# Designing a Minibinder Against Prefoldin Alpha Subunit

The target is the prefoldin alpha subunit from Neocallimastigaceae.

Target sequence: MSSSDKDKATTTVIDLADLPMEQLQAVRQQIEEEIQHLTESYSALKLAQTKFNTNIECVNTVKKLDDGANILVPLTVSLYVPGQLVNKDKLIVDVGTGYYVEKNLDDTKKFFEKKNTFLKENLKKLQDSIISRQDQNKSIIEVLQVKLNEAQKERAKSK

Starting binder, the first working design: MILRISKDGRRAEIEDDNGKKTLYNGQPYSENALVIQSIKDPSVIYVLLRVEGILIYFKVIKHN

Structure prediction before any mutation:
Amino acid sequence: MSSSDKDKATTTVIDLADLPMEQLQAVRQQIEEEIQHLTESYSALKLAQTKFNTNIECVNTVKKLDDGANILVPLTVSLYVPGQLVNKDKLIVDVGTGYYVEKNLDDTKKFFEKKNTFLKENLKKLQDSIISRQDQNKSIIEVLQVKLNEAQKERAKSK
Amino acid sequence: MILRISKDGRRAEIEDDNGKKTLYNGQPYSENALVIQSIKDPSVIYVLLRVEGILIYFKVIKHN
């Protein structure tokens, strides 16, 4: 039986009890690896969501700035140069691989809001999958504990 | 407008809506601040500030 089969996620508890201890340990390990991969994916999407929220707040901040205001622009924490905002009504949006596209403030905000909505849906799906795998892992551990107790009883009979 | 920045930040290109391209030399000062200077007109200097997925343009004001 291949360990890559997704139908294992729907396997009943009765099927688990029929498996020998060695096979149950292999299934547990595979489920634990799946949980790790799903958790890593969840963390990456959560970080992306935080960044998109920061971008939305940036748009809100730019809306409050005066056109053509002279400000001190930070190059480093201790080095500033005087500068003038080039165009308050448009922002340059990173679309990947060093490629940036100009968008107006409303389109910039919609761009990141749409990404957040998509992330929220995917984060929910990932969370549900992690919980499902954790419940399966708990069931396997319970069956393994019963089988371990059976093995201890056999050892006691042989003294 | 389309902005292209090299991986090391030392080169940049701005393409306007008509397809005209202007080339810049770049100097990174921090993770979030890149200064670019037009190759054809060295008096044109911008600071590009990064806020995650957004770059904000400032034209550098000359002292002299």

Every structure and outcome below is computed, not measured, so real experiments could show different binding effects.

## Valine 35 to methionine, isoleucine 56 to tryptophan

With valine 35 to methionine and isoleucine 56 to tryptophan, the design is a poorer predicted binder than the working design, which stays as it was. Position 35, in strand 4, packs on the target's Leu75 before and after. In strand 6, Ile56 only grazes the target, while Trp56 packs on target Cys58, Val62 and Leu91. Nearby, however, binder Arg50 loses its hydrogen bond to target Tyr100, and Val51 loses its packing on target Cys58. The bulk of tryptophan may disturb these neighbors, though the paired change leaves that unproven.

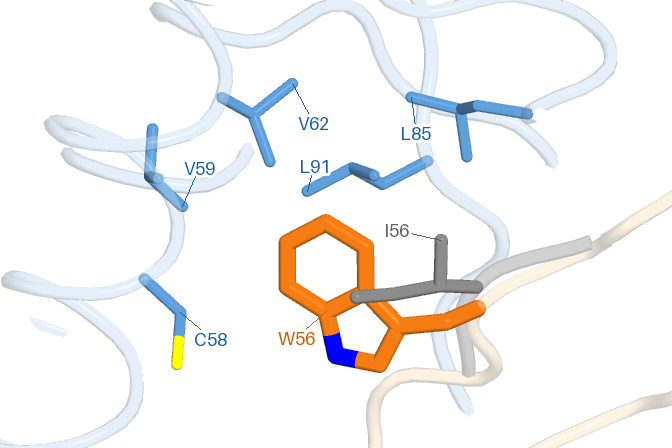
Close-up of isoleucine 56 to tryptophan, with the old side chain gray, the new one orange and the target's Cys58, Val59, Val62, Leu85 and Leu91 blue. These views use one predicted model apiece and draw its polar contacts as dashes; the text goes by what most predictions agree on, which may be fewer bonds.

## Methionine 1 to histidine, valine 51 to isoleucine, lysine 59 to tyrosine

Methionine 1 to histidine, valine 51 to isoleucine and lysine 59 to tyrosine together come out behind in the prediction, and none is kept. At the binder's first residue, Met1 packs on target Ile92 and Glu102. His1 gains hydrogen bonds to Glu102 but gives up Ile92. Position 51 still packs on target Cys58. At the far end of strand 6, Lys59 pairs backbone to backbone with target Gln84, and Tyr59 loses that bond. This lost pairing is a plausible cost, but the three changes can't be separated.

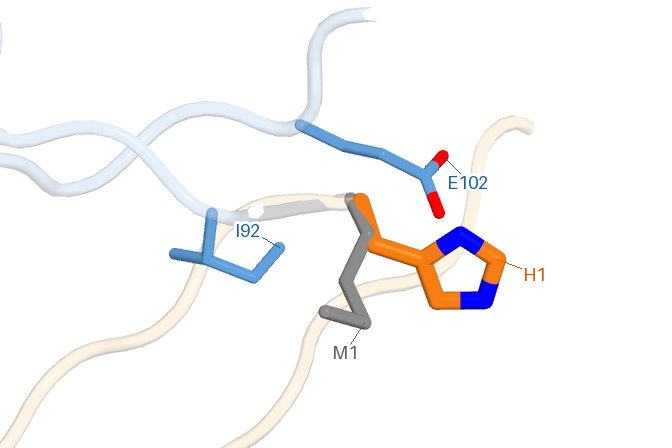
Close-up of methionine 1 to histidine, with the target's Ile92 and Glu102.

## Arginine 50 to lysine, isoleucine 61 to tyrosine

The pair arginine 50 to lysine and isoleucine 61 to tyrosine is predicted to be damaging, so the working design is unchanged. In strand 5, Arg50 forms a salt bridge with target Asp94 and a hydrogen bond to Tyr100; Lys50 keeps only a faint touch on Tyr100. In the loop after strand 6, Ile61 packs on target Asn70, Pro82, Gly83 and Gln84 and bonds to Pro82 through its backbone. Tyr61 holds none of this. Lysine is also positively charged, so charge alone apparently doesn't secure the Asp94 contact.

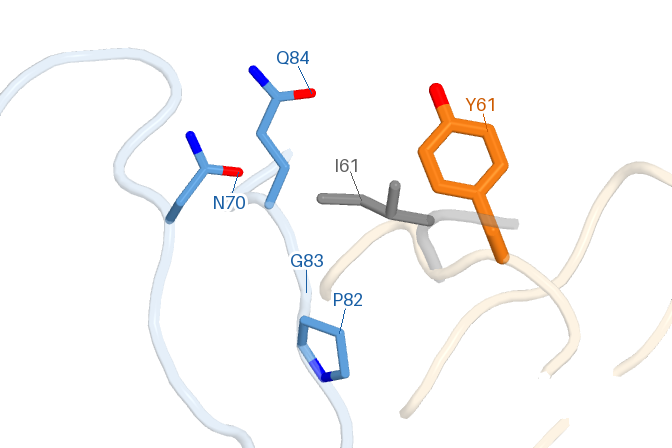
Close-up of isoleucine 61 to tyrosine, with the target's Asn70, Pro82, Gly83 and Gln84.

## Leucine 3 to isoleucine, arginine 50 to glutamine

Leucine 3 to isoleucine comes with arginine 50 to glutamine, and predicted binding is reduced; neither change is carried forward. Leu3, in the edge strand 1, packs on target Ile92 and Tyr100 and pairs with Tyr100 through its backbone. Ile3 keeps the pairing and Ile92 but loses the packing on Tyr100. Gln50 loses both the salt bridge to target Asp94 and the hydrogen bond to Tyr100. Glutamine has no charge to offer Asp94, which probably contributes.

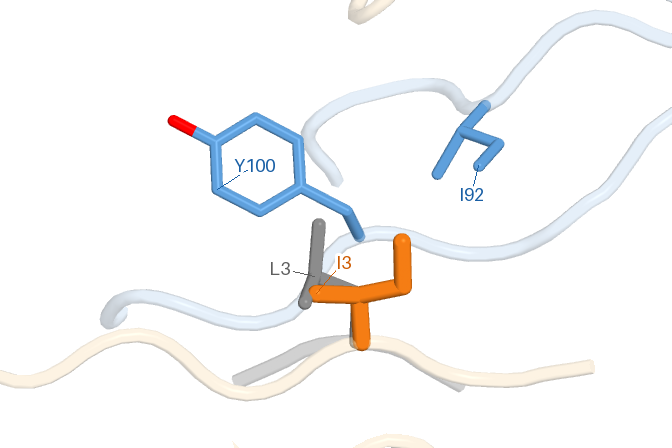
Close-up of leucine 3 to isoleucine, with the target's Ile92 and Tyr100.

## Leucine 3 to asparagine, leucine 49 to threonine

Here the changes are leucine 3 to asparagine and leucine 49 to threonine, and the modelled interface deteriorates. The working design keeps both leucines. Asn3 has only marginal contact with target Ile92 and Tyr100, and its backbone pairing is gone. In strand 5, Leu49 packs on target Val73 and Pro74, whereas Thr49 merely brushes Val73. Both new side chains are more polar and smaller, a likely poor match for these largely nonpolar surroundings.

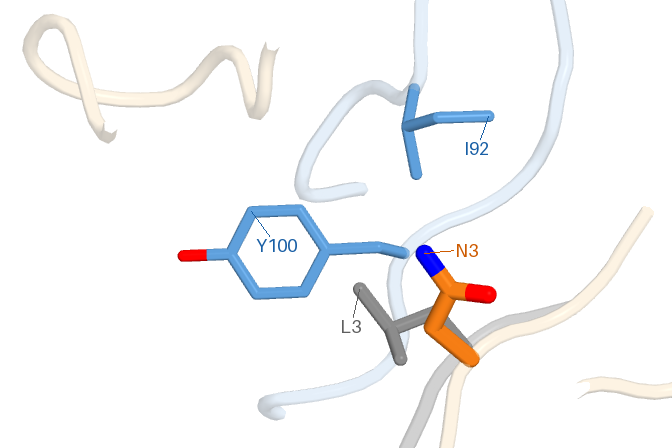
Close-up of leucine 3 to asparagine, with the target's Ile92 and Tyr100.

## Valine 47 to phenylalanine, arginine 50 to lysine, leucine 55 to methionine

Valine 47 to phenylalanine, arginine 50 to lysine and leucine 55 to methionine make a far poorer predicted binder, and all three are dropped. In strand 5, Val47 packs on target Val73 and Leu75; Phe47 trades Leu75 for Pro74. Around it, binder Ser30 loses its hydrogen bond to the backbone of Leu75, and Ala33 loses its packing there. Lys50 again lacks the salt bridge to target Asp94. Met55, in strand 6, keeps every contact of Leu55. Phenylalanine's size may be what displaces the neighbors, but the blame can't be assigned.

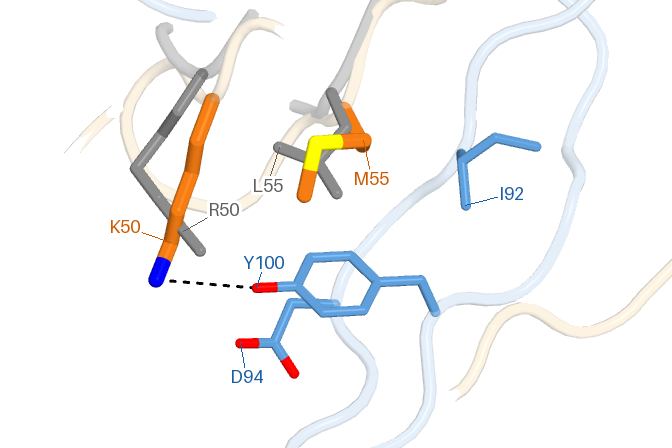
Close-up of leucine 55 to methionine and arginine 50 to lysine, with the target's Ile92, Asp94 and Tyr100.

## Valine 35 to isoleucine, valine 47 to leucine

For valine 35 to isoleucine with valine 47 to leucine, predicted binding is essentially unchanged, and the working design stays in place. Ile35 still packs on target Leu75, and Leu47 still packs on Val73 and Leu75. The one recorded loss is binder Tyr29's contact with target Leu79. The new side chains are only slightly larger and equally nonpolar, which fits a tolerated pair.

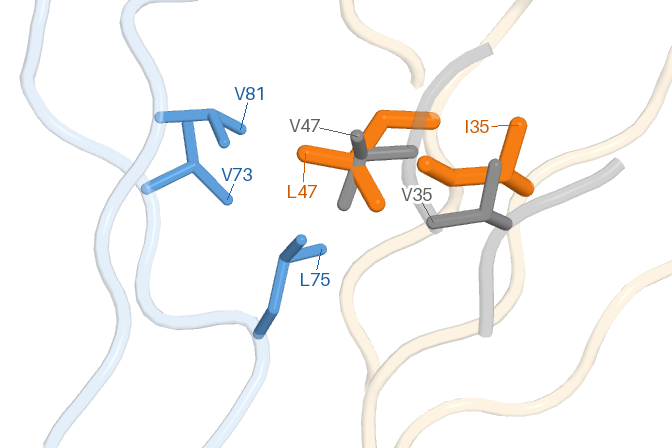
Close-up of valine 47 to leucine and valine 35 to isoleucine, with the target's Val73, Leu75 and Val81.

## Leucine 3 to arginine, lysine 59 to glutamine

Leucine 3 to arginine and lysine 59 to glutamine give a poorer predicted binder than the working design, which is retained. Arg3 exchanges the packing on target Ile92 and Tyr100 for a salt bridge and backbone pairing with Glu102. It also sits near the target's Lys90, a like charge. Met1 loses its own pairing with Glu102. Gln59 preserves the backbone bond to target Gln84. The new salt bridge evidently doesn't make up for what the pair of changes costs.

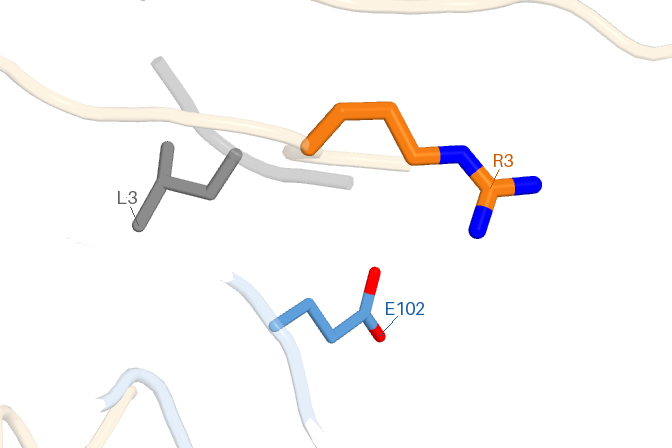
Close-up of leucine 3 to arginine, with the old binder laid onto the new pose and the target's Glu102 shown.

## Arginine 4 to isoleucine, phenylalanine 58 to tyrosine

With arginine 4 to isoleucine and phenylalanine 58 to tyrosine, the design comes out ahead in the prediction, and both changes are carried forward. Position 4, in strand 1, packs on target Tyr99 either way. In strand 6, Phe58 packs on target Ile71, Val73, Gly83, Gln84 and Leu85; Tyr58 keeps all but Gly83. Tyrosine preserves the aromatic ring, but the listed contacts don't explain the gain.

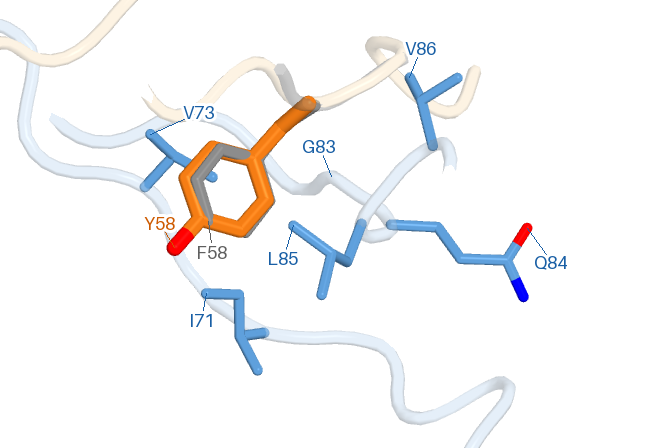
Close-up of phenylalanine 58 to tyrosine, with the target's Ile71, Val73, Gly83, Gln84, Leu85 and Val86.

## Valine 35 to glutamine, isoleucine 61 to leucine

Valine 35 to glutamine and isoleucine 61 to leucine are together predicted to be tolerated, with no real difference from the working design, so they aren't adopted. Gln35 reduces the packing on target Leu75 to a slight touch. Leu61 keeps the packing on target Asn70, Pro82, Gly83 and Gln84, along with the backbone bond to Pro82. Leucine and isoleucine are similar in size and polarity, consistent with those unchanged contacts.

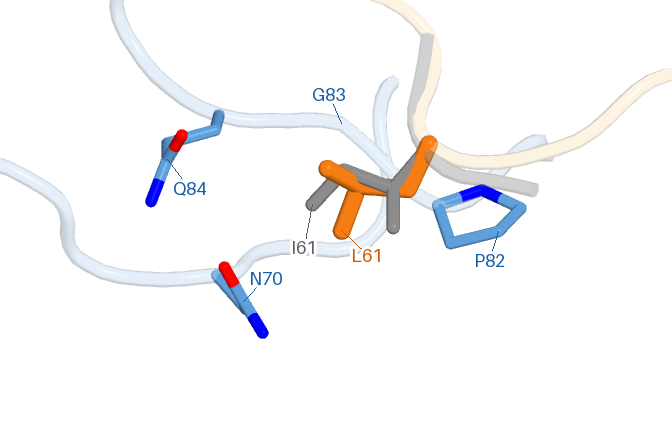
Close-up of isoleucine 61 to leucine, with the target's Asn70, Pro82, Gly83 and Gln84.

## Leucine 3 to histidine, valine 47 to arginine, valine 60 to threonine

Leucine 3 to histidine, valine 47 to arginine and valine 60 to threonine form a set that is predicted to be damaging, and the working design remains. His3 loses the pairing and packing with target Tyr100 and has only a weak touch on Tyr99. Arg47 has no lasting contact where Val47 packed on target Val73 and Leu75. Position 60, near the end of strand 6, is marginal before and after. A charged side chain probably suits the nonpolar Val73 and Leu75 poorly.

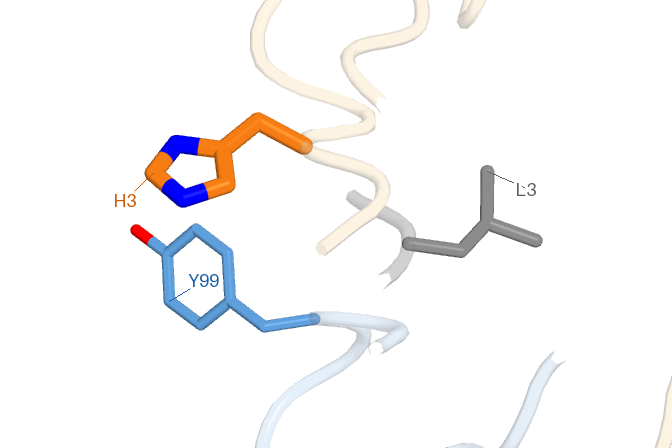
Close-up of leucine 3 to histidine, with the old binder laid onto the new pose and the target's Tyr99 shown.

## Leucine 3 to isoleucine, tyrosine 29 to phenylalanine

Leucine 3 to isoleucine returns, now with tyrosine 29 to phenylalanine, and the result is a poorer predicted binder. Neither is kept. Ile3 packs on target Ile92 rather than Tyr100, while its backbone pairing with Tyr100 persists. In strand 3, Phe29 packs on target Leu75 and Leu79 just as Tyr29 does. Phenylalanine lacks tyrosine's hydroxyl, but the contacts don't show whether that matters.

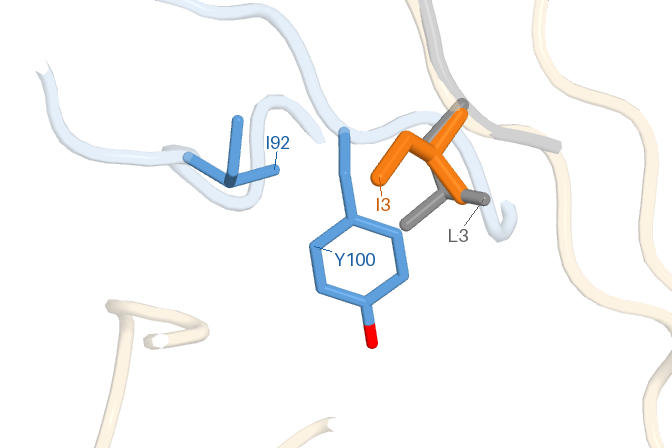
Close-up of leucine 3 to isoleucine, with the target's Ile92 and Tyr100.

## Methionine 1 to tyrosine, alanine 33 to histidine, tyrosine 58 to phenylalanine

The combination of methionine 1 to tyrosine, alanine 33 to histidine and tyrosine 58 to phenylalanine is far behind the working design in the prediction, and is set aside. Before the changes, Met1 packs on target Ile92 and Glu102, Ala33 in strand 4 on Leu75, and Tyr58 on Ile71, Val73, Gln84 and Leu85. Afterward the model is too uncertain about how the binder sits for any contact to be read. The cause therefore stays open among the three.

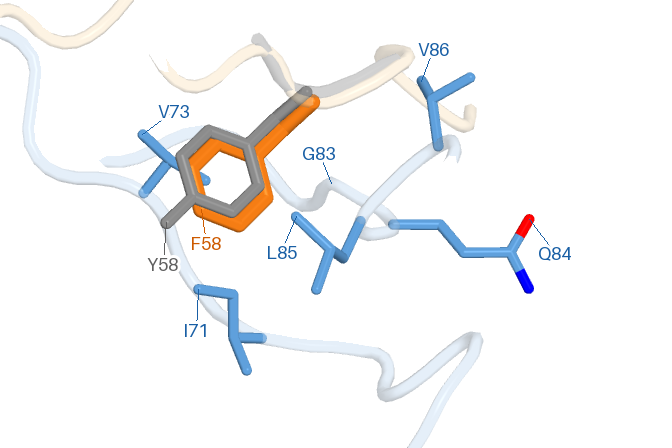
Close-up of tyrosine 58 to phenylalanine, with the target's Ile71, Val73, Gly83, Gln84, Leu85 and Val86.

## Methionine 1 to glycine, tyrosine 29 to leucine, glutamate 52 to arginine

Methionine 1 to glycine, tyrosine 29 to leucine and glutamate 52 to arginine leave predicted binding greatly reduced, so the working design keeps its original residues. Glu52, in the loop after strand 5, packs on target Lys51 and Thr54; Met1 and Tyr29 hold the contacts already described. Again no reliable placement emerges. Arginine brings a positive charge toward the target's Lys51, one possible problem among three changes.

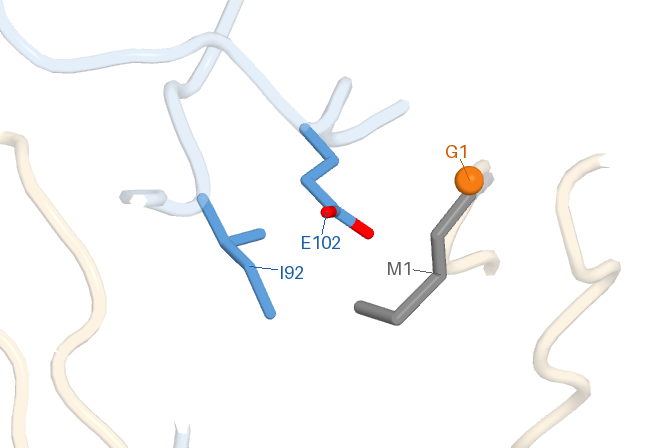
Close-up of methionine 1 to glycine, with the target's Ile92 and Glu102.

## Tyrosine 29 to tryptophan, alanine 33 to leucine

Tyrosine 29 to tryptophan plus alanine 33 to leucine is predicted to be severely damaging, and neither change survives. Trp29 keeps target Leu75 but swaps Leu79 for Thr76. Leu33 loses the steady contact Ala33 has with Leu75. Binder Ser30 also loses its hydrogen bond to the Leu75 backbone, and Leu49 its packing on target Val73 and Pro74. Added bulk in this area may push the strands out of place.

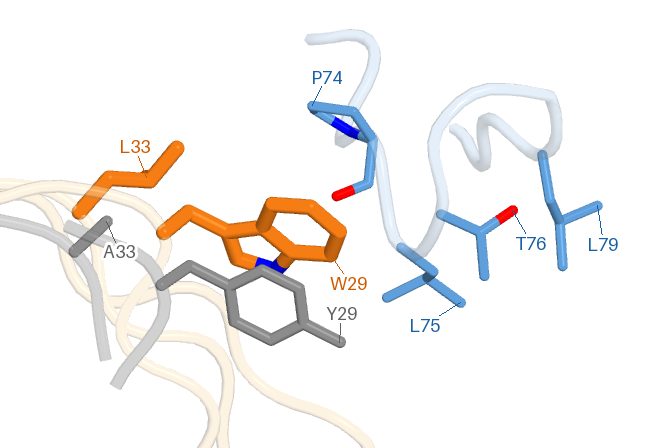
Close-up of tyrosine 29 to tryptophan and alanine 33 to leucine, with the target's Pro74, Leu75, Thr76 and Leu79.

## Leucine 3 to isoleucine, isoleucine 61 to phenylalanine

When leucine 3 to isoleucine is joined by isoleucine 61 to phenylalanine, the modelled interface is again worse than that of the working design, which doesn't change. Ile3 once more gives up the packing on target Tyr100. Phe61 retains all of Ile61's contacts, including the backbone bond to target Pro82. The contacts at position 61 thus offer no explanation, and the loss at position 3 is only a candidate.

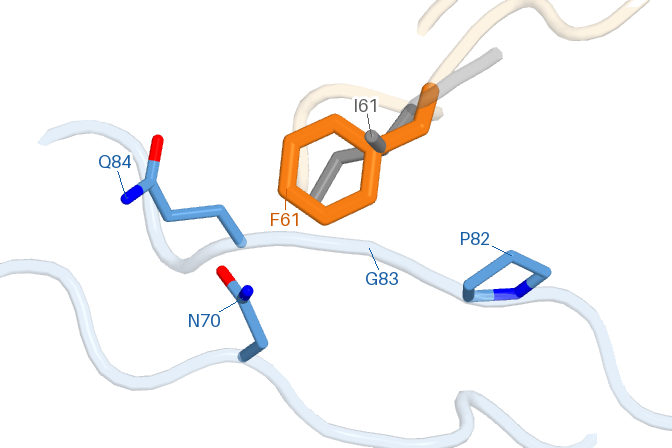
Close-up of isoleucine 61 to phenylalanine, with the target's Asn70, Pro82, Gly83 and Gln84.

## Leucine 55 to isoleucine, isoleucine 61 to lysine

Leucine 55 to isoleucine and isoleucine 61 to lysine yield a poorer predicted binder, and the working design keeps Leu55 and Ile61. Ile55 holds the same packing on target Ile92 and Tyr100 and the same pairing with Ile92. Lys61 still bonds to Pro82 through its backbone but no longer packs on target Asn70. Elsewhere, binder Arg50 loses its salt bridge to target Asp94. That loss may weigh most, though nothing shows which change causes it.

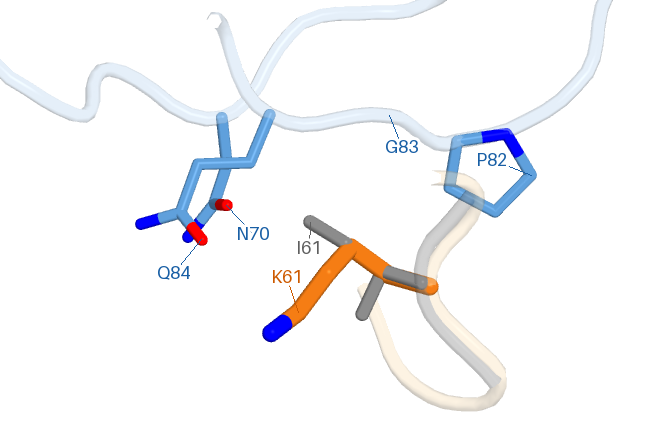
Close-up of isoleucine 61 to lysine, with the target's Asn70, Pro82, Gly83 and Gln84.

## Isoleucine 4 to lysine, glycine 53 to methionine

Isoleucine 4 to lysine and glycine 53 to methionine make a better predicted binder, and both join the working design. Lys4 still packs on target Tyr99 and adds a hydrogen bond to it. In the loop between strands 5 and 6, Gly53 bonds to target Asn55 and Asp94 through its backbone. Met53 keeps those bonds and packs on target Phe52 and Phe112. Glycine has no side chain to fill that space, so methionine's nonpolar one plausibly helps, alongside Lys4.

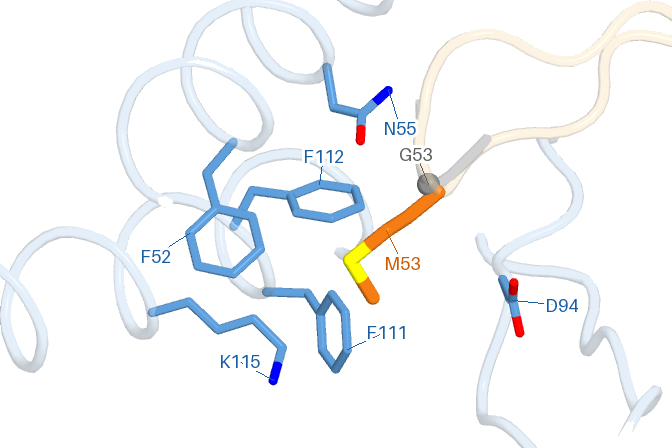
Close-up of glycine 53 to methionine, with the target's Phe52, Asn55, Asp94, Phe111, Phe112 and Lys115.

## Arginine 10 to lysine, tyrosine 57 to methionine, tyrosine 58 to tryptophan

With arginine 10 to lysine, tyrosine 57 to methionine and tyrosine 58 to tryptophan, predicted binding is improved, and all three changes are kept. Position 10, in a loop, has no steady target contact in either form. Met57, in strand 6, retains Tyr57's packing on target Val86 and Ile92 and its backbone pairing with Val86. Trp58 packs on target Ile71, Val73, Gln84 and Leu85, and on Gly83 as well. Tryptophan's larger aromatic surface may account for part of the gain, even as Ile61 loses target Asn70.

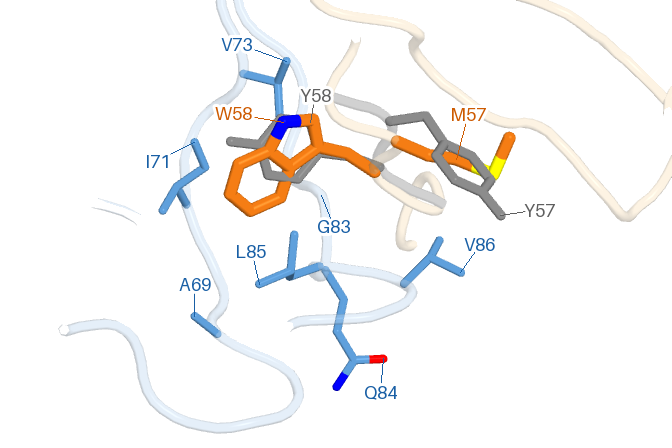
Close-up of tyrosine 58 to tryptophan and tyrosine 57 to methionine, with the target's Ala69, Ile71, Val73, Gly83, Gln84, Leu85 and Val86.

## The best design

This last working design is the overall best, and a far better predicted binder than the starting one. It differs by Lys4, Lys10, Met53, Met57 and Trp58.

Final binder: MILKISKDGKRAEIEDDNGKKTLYNGQPYSENALVIQSIKDPSVIYVLLRVEMILIMWKVIKHN

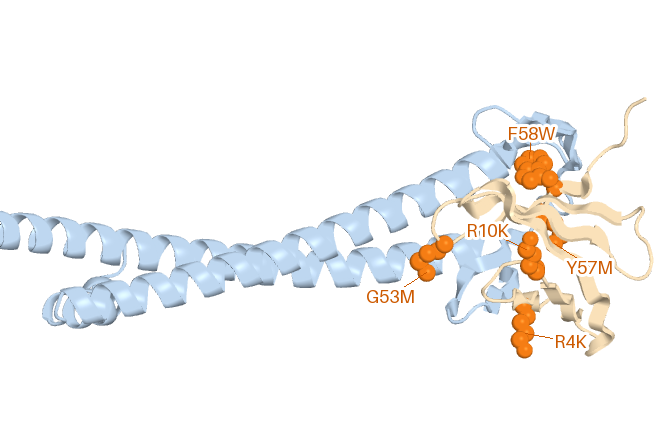
The whole final complex, with the target pale blue, the binder pale orange and the side chains that differ from the start shown as orange spheres.

## What this target wants from a binder

The predictions favor a mostly nonpolar binder face, held by backbone pairing along its edges and a few well-placed polar contacts.

At position 58, they favor a large aromatic side chain against target Ile71, Val73, Gln84 and Leu85. Tyrosine and then tryptophan each appear in an improved design, though always with other changes. At position 53, a nonpolar side chain that reaches target Phe52 and Phe112 looks favorable, and at position 4, so does lysine beside Tyr99. Those two arrived together, so their shares are unknown.

Leucine is the safest choice at position 3, next to target Ile92 and Tyr100: isoleucine, asparagine, arginine and histidine all appear only in poorer designs. Arginine is likewise favored at position 50, facing Asp94 and Tyr100, since the lysine and glutamine versions lose the salt bridge and fare worse. Each of these changes had companions, so the evidence is suggestive.

Around target Leu75, the predictions favor keeping Tyr29 and Ala33, and a modest nonpolar residue at 47. Valine or leucine serves there, while phenylalanine and arginine occur in poorer designs. Position 35 is more forgiving: isoleucine and even glutamine appear in designs that hold level. At position 61, isoleucine or leucine is the cautious choice beside Pro82.

What to avoid, on this evidence, is polar or charged replacement of the nonpolar contacts at 3, 47 and 49, extra bulk around 29 and 33, and any change that costs the backbone pairing at 59 or 61. More contact isn't a guarantee either: tryptophan at 56 touches more of the target, yet its design is predicted to bind less well.